# A minibinder interface with the ATP/GTP-binding protein of Helicobacter pylori

The target, the ATP/GTP-binding protein of Helicobacter pylori, is represented by this sequence: METHLRDFEAEAKNDVKEYCTDLRKELGKQDFASGVLSKLKNDMQNLKNQVQNKEQSIAQIDAQIKALKGIQ

The starting minibinder has this sequence: PGFRRRRERDREVDDAADALVEAVRRGDRDLLDARLDAFEEAADRSIRYRFLWYILKLAGGYEDDDDLERAVDREFDSD

Predicted complex (target, then binder):
Amino acid sequence: METHLRDFEAEAKNDVKEYCTDLRKELGKQDFASGVLSKLKNDMQNLKNQVQNKEQSIAQIDAQIKALKGIQ
Amino acid sequence: PGFRRRRERDREVDDAADALVEAVRRGDRDLLDARLDAFEEAADRSIRYRFLWYILKLAGGYEDDDDLERAVDREFDSD
Repeated sequence: METHLRDFEAEAKNDVKEYCTDLRKELGKQDFASGVLSKLKNDMQNLKNQVQNKEQSIAQIDAQIKALKGIQ
Repeated sequence: PGFRRRRERDREVDDAADALVEAVRRGDRDLLDARLDAFEEAADRSIRYRFLWYILKLAGGYEDDDDLERAVDREFDSD
């Protein structure tokens, strides 16, 4: 379980790093237009949702472990 | 209750995102680069804190959220 949690953490951090790399490339272009602000806010929300989905998966696993321990 | 530090990390991310948006509005390329670095750092800290909570919760079997929070804070601050 702990190994899976650390894998999810690393994946989430890598998703953020990849986004920041792509955004830095886009913002380096001469014509980053007014639409960049809308795209930026939407992409940040999408990243937040991806992290929350991983947290929800962890919460489901935690509930299953607690149920098994309660059977003792 | 035990989520103040997590909300602080989330607020840091929101603040860094707002600063980045402002740098885009100004068109200041040096500021954009610095704000993007700050955003990535804030996001990493928020992600680390969130997952550390669950890692310790599952590993430690804590009965008291205060004990769990102290353990999380100790581990987080050692980074």

All structures and effects on binding are computed predictions rather than measurements.

## The two ends of the interface

In the V24F and F51W variant, predicted binding is weaker than in the starting design, which remains the incumbent. Val24, on the binder's first helix, originally rests against target Leu27, Phe32 and Leu37, while Phe51, on its second, meets target Phe8, Glu9, Lys54 and Ile58. The variant cannot be placed reliably on the target. Either larger side chain may crowd its site, but this is only an inference.

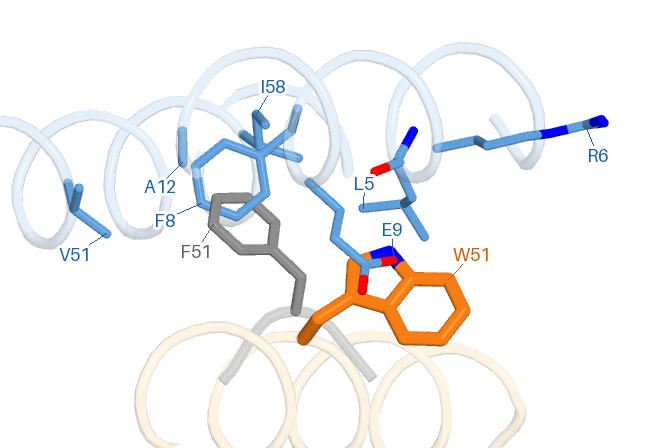
F51W near target Phe8, Glu9 and Ile58, with the old side chain in gray, the new one in orange and target residues in blue. Throughout, dashed lines are the polar contacts of just the one model drawn; a bond that most other predictions lack is treated as absent in the text.

Following L36I and K57D, modelled binding is greatly enhanced, and this variant becomes the incumbent. Binder Lys57 sits close to the like-charged target Lys66, whereas Asp57 forms a salt bridge with it, despite lying near target Asp62. Binder Ile36 keeps the leucine's contacts with target Leu23 and Arg24 and adds Cys20. Both the charge reversal and the added packing plausibly help, in shares that cannot be separated.

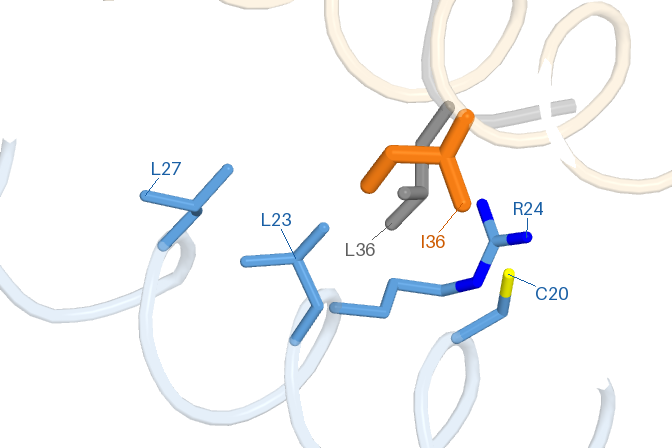
L36I beside target Cys20, Leu23, Arg24 and Leu27.

If R25K and D57E are tested together, they are expected to come out behind the incumbent. Binder Lys25 still touches target Leu37 and avoids the arginine's proximity to target Lys41, and binder Glu57 preserves the bridge to target Lys66. These contacts do not explain the decline, although nearby, binder Phe51 loses target Lys54 and binder Tyr54 loses target Asp62.

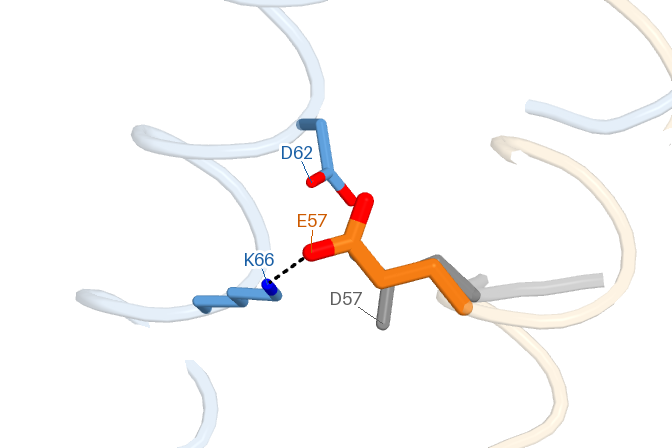
D57E beside target Asp62 and Lys66.

## Along the helical face

With the incumbent as the baseline, R9L and F51Y raise predicted affinity, and both are carried forward. Binder position 9 makes no lasting target contact as either residue. Binder Tyr51 retains target Glu9 and trades the phenylalanine's other partners for Leu5, while binder Arg48 gains a salt bridge to that same glutamate. The rearrangement suggests that position 51 matters more, though an indirect effect of Leu9 remains possible.

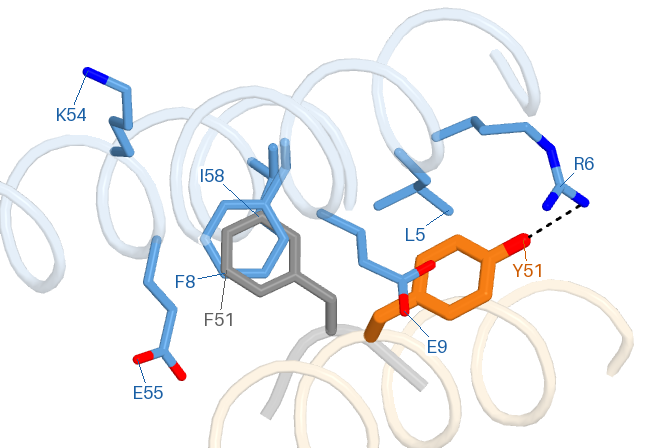
F51Y among target Leu5, Phe8, Glu9, Lys54 and Ile58.

In the V21D and Y54F variant, computed binding is far weaker than in the incumbent. Binder Val21 lies against target Leu40 and Lys41, and binder Tyr54 hydrogen-bonds to target Glu55. No dependable arrangement emerges for the mutated complex. Placing a carboxylate against a leucine could be costly, as could removing the tyrosine hydroxyl.

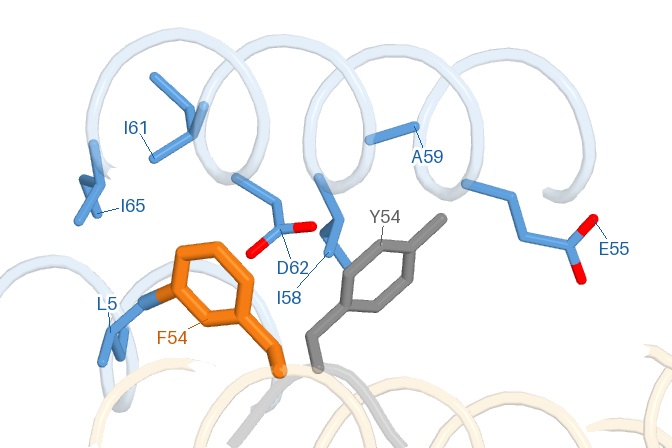
Y54F near target Leu5, Glu55, Ile58, Ala59 and Asp62.

Following A43L and Y54R, predicted binding is enhanced, and both mutations join the incumbent. Binder Ala43 touches only target Val16, but leucine also reaches target Leu47. Binder Arg54 replaces the tyrosine's hydrogen bond to target Glu55 with a salt bridge, keeping target Leu5 and Ala59 while releasing Ile58 and Asp62. Fuller nonpolar packing and a matched charge may each contribute.

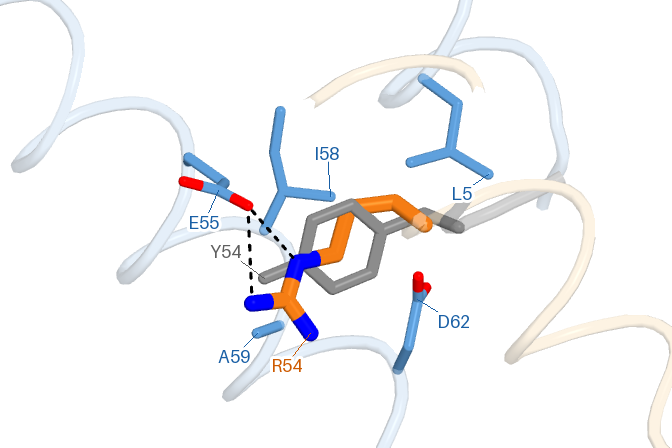
Y54R among target Leu5, Glu55, Ile58, Ala59 and Asp62.

A variant carrying L20F and L43A is expected to come out far behind the incumbent. Returning binder position 43 to alanine gives up target Leu47, consistent with leucine filling useful space. Binder Phe20 keeps target Leu40 but exchanges Met44 for Leu23 and Leu27, and binder Val24 loses its own contact with Leu27. The ring may therefore disturb neighboring packing even as it finds new partners.

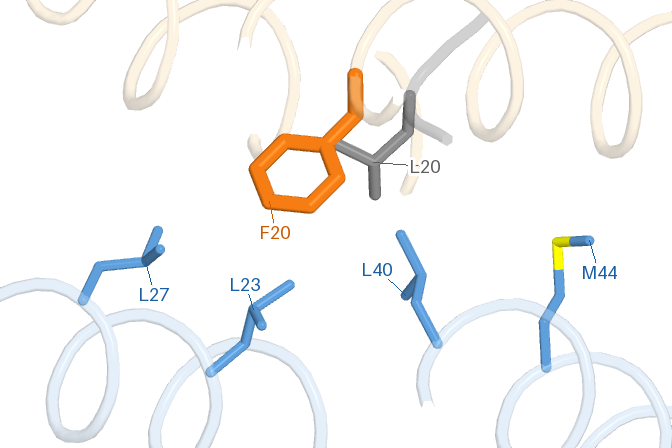
L20F among target Leu23, Leu27, Leu40 and Met44.

## The target loop and the nonpolar center

Relative to the incumbent, R29D and R54N lower modelled affinity. Binder Arg29 hydrogen-bonds to the backbone of target Leu27, Lys29 and Gln30, where a helix gives way to a loop, and leans on target Phe32. The shorter aspartate reaches only Gln30. Binder Asn54 holds target Glu55 by a hydrogen bond instead of a salt bridge, so lost reach or charge at either site could be responsible.

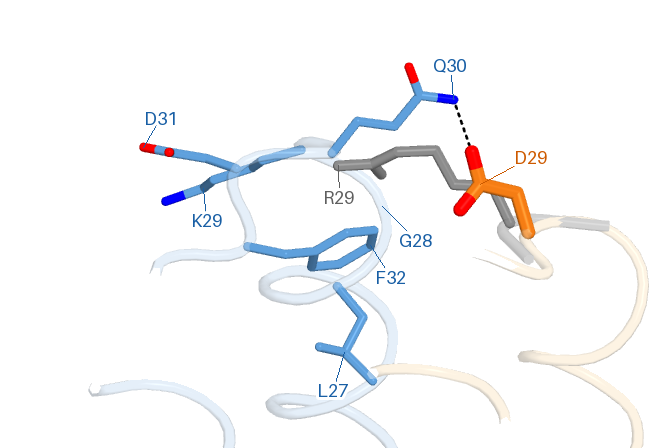
R29D beside the target segment from Leu27 to Phe32.

In the I47Y and I55W variant, the predicted association is far weaker than in the incumbent. Binder Ile47 nestles among target Phe8, Glu9, Ala12, Lys13 and Val51. Tyrosine gains a hydrogen bond to the Phe8 backbone but stops packing against Phe8 and Lys13. Binder Trp55, like the isoleucine it replaces, meets only target Leu5. One or both rings probably fit less well than the compact, branched side chains.

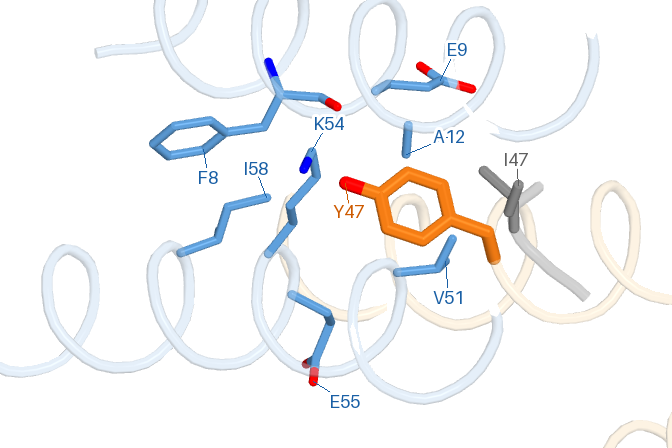
I47Y near target Phe8, Glu9, Ala12 and Val51.

Following D14M and F39M, computed binding is sharply reduced. Binder Met14 touches target Lys41 but forfeits the aspartate's salt bridge to target Lys48. Binder Phe39 spans target Tyr19, Cys20, Met44 and Leu47, whereas methionine meets only Leu40 and Met44. A flexible chain seems a poor substitute for that broad ring, although the lost charge pair may matter as well.

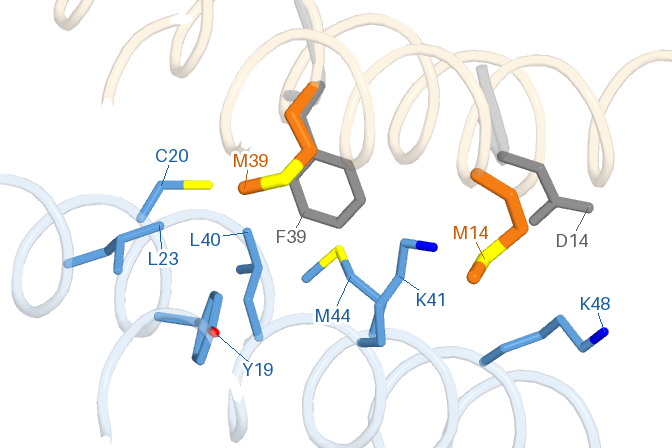
F39M and D14M with target Tyr19, Cys20, Leu40, Lys41, Met44 and Lys48.

If R29M and L58V are tested, the prediction is that they will trail the incumbent. Binder Met29 preserves packing against target Gln30 and Phe32 but cannot donate the arginine's hydrogen bonds to the target backbone. Binder Val58 keeps the leucine's partners, target Met1 and Asp62, which makes the missing hydrogen bonds the likelier cause.

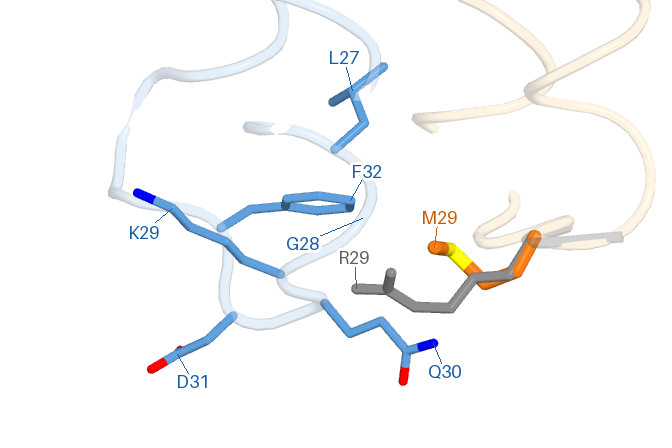
R29M beside target Leu27, Lys29, Gln30 and Phe32.

With the incumbent as the baseline, F39V and R54T lower predicted affinity substantially. Of the phenylalanine's partners, binder Val39 retains only target Met44. Binder Thr54 touches target Leu5 and Ile58 but offers no bridge to Glu55. Binder Leu43 and Ile47 also lose target Leu47 and Phe8, respectively, suggesting that packing loosens along the helix.

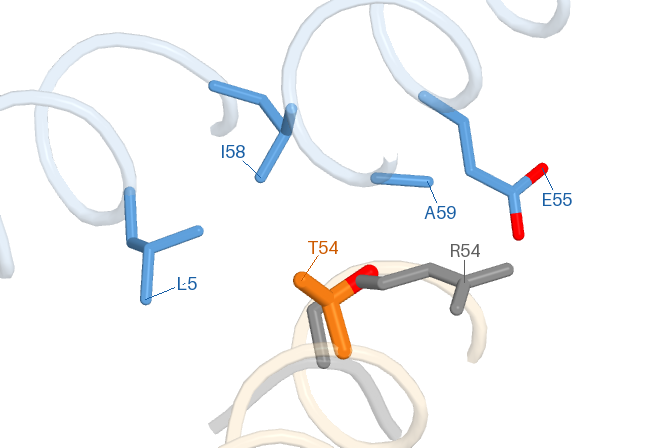
R54T near target Leu5, Glu55, Ile58 and Ala59.

In the R29Q and I47A variant, modelled binding is much weaker than in the incumbent. The complex is too uncertain for new contacts to be assigned. Alanine would presumably leave a gap where binder Ile47 meets target Ala12 and Val51, and glutamine may not reproduce the hold of binder Arg29 on the target loop.

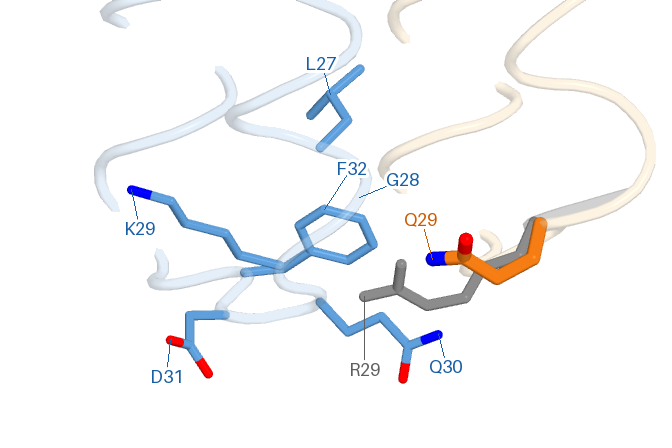
R29Q beside the target segment from Leu27 to Phe32.

## Target Arg24 and the flanking contacts

Following R29E and D37R, predicted binding is reduced. Binder Glu29 makes no persistent target contact, as might be expected of a carboxylate that cannot donate hydrogen bonds to backbone carbonyls. Binder Asp37 forms a salt bridge with target Arg24, which the like-charged Arg37 merely grazes. Each reversal thus removes an apparently favorable polar interaction.

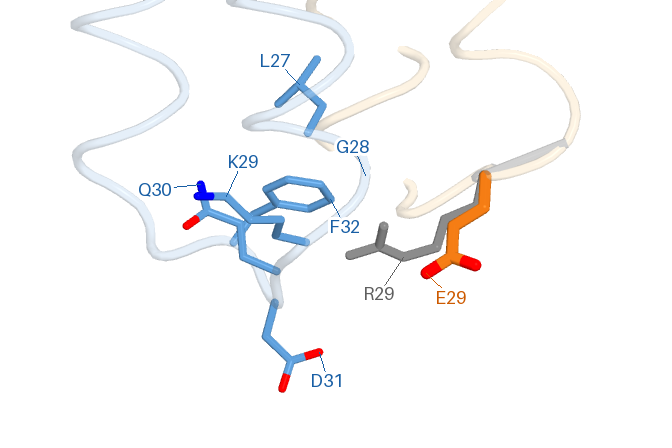
R29E near target Leu27, Lys29, Gln30 and Phe32.

If D37N and D44L are tested, they are expected to come out about level with the incumbent, which is retained. Binder Asn37 hydrogen-bonds to target Arg24 in place of the salt bridge, and that arginine also exchanges binder Asp33 for binder Glu40. Binder Leu44 extends the aspartate's contact with target Lys13 to Val16 and Lys17. Gains and losses may cancel, or neither mutation may matter much.

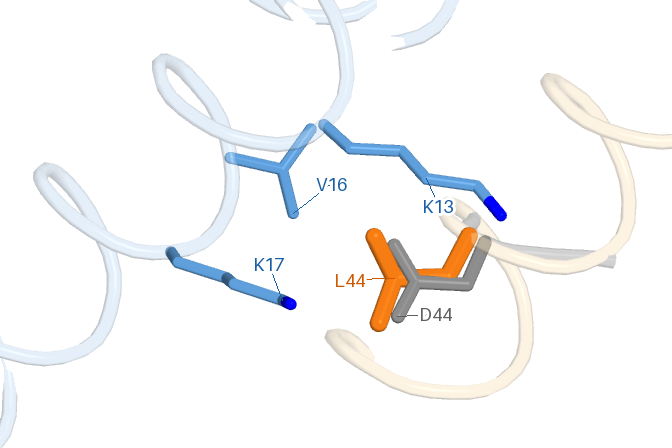
D44L beside target Lys13, Val16 and Lys17.

Against the incumbent, V24A and R54L lower computed affinity. Binder Ala24 only brushes target Leu37 and Leu40, whereas valine sits against Leu27, Phe32 and Leu37. Binder Leu54 picks up target Phe8 and Ile58 but abandons the salt bridge to Glu55. The new nonpolar contacts apparently do not repay the combined losses.

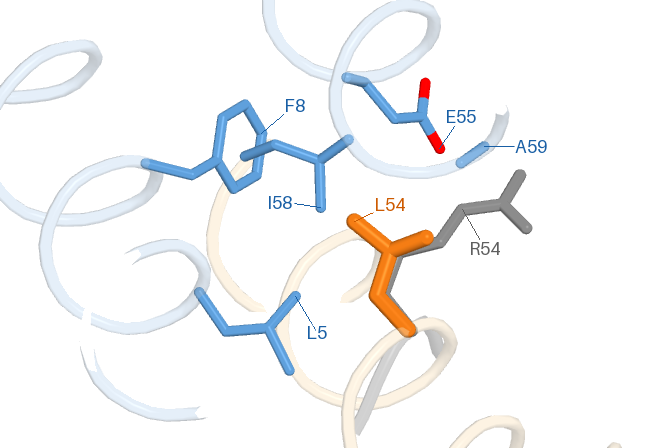
R54L among target Leu5, Phe8, Glu55, Ile58 and Ala59.

In the I36S and R48N variant, predicted binding is far weaker than in the incumbent. No trustworthy binding geometry is obtained, so any explanation rests on the previous contacts. Serine would remove much of the nonpolar surface that binder Ile36 presents to target Cys20, Leu23 and Arg24, and asparagine cannot maintain the salt bridge from binder Arg48 to target Glu9.

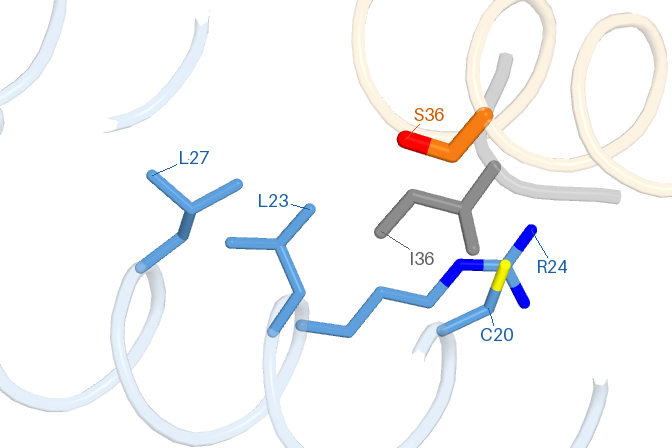
I36S beside target Cys20, Leu23, Arg24 and Leu27.

## The interface as a whole

The best design overall combines R9L, L36I, A43L, F51Y, Y54R and K57D. Its interface is modelled with confidence, and it is predicted to bind far better than the starting design.

Its sequence is: PGFRRRRELDREVDDAADALVEAVRRGDRDLLDARIDAFEEALDRSIRYRYLWRILDLAGGYEDDDDLERAVDREFDSD

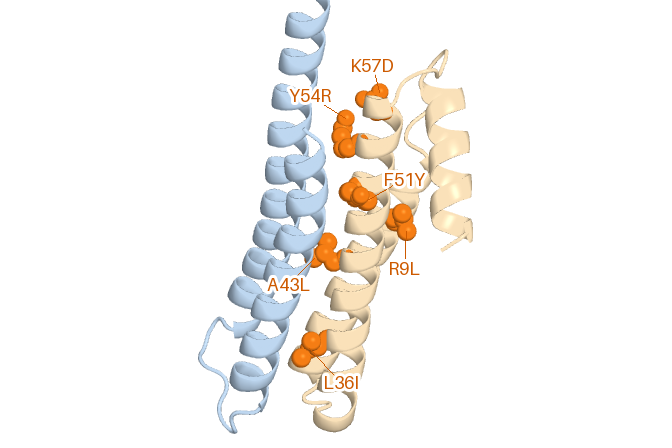
The final complex, with the target in pale blue, the binder in pale orange and the side chains that differ from the start as orange spheres.

The predictions favor a closely fitted nonpolar stripe along the binder's second helix, although paired mutations leave each position's contribution an inference. The stripe comprises a branched Ile36 against target Cys20 and Leu23, an aromatic Phe39 between target Tyr19 and Met44, a Leu43 long enough to reach target Leu47, a compact Ile47 at target Ala12, and Tyr51 beside target Leu5 and Glu9. The aliphatic Leu20, Val21 and Val24 of the binder's first helix complete the surface.

Around it, the predictions favor complementary polar groups on the binder: Arg29 for the target loop backbone, Arg48 for target Glu9, Arg54 for target Glu55, Asp14 for target Lys48, and aspartate in preference to lysine or glutamate at position 57, near target Lys66. Acidic residues suit target Arg24, though asparagine at binder position 37 is tolerated alongside D44L.

Changes to the binder that accompany weaker predicted binding, and are best avoided, include aromatic bulk at positions 20, 24 and 47, small side chains at 24, 36, 39, 43 and 47, an acid at 21, a positive charge facing target Arg24, and loss of the arginine at 29 or 54.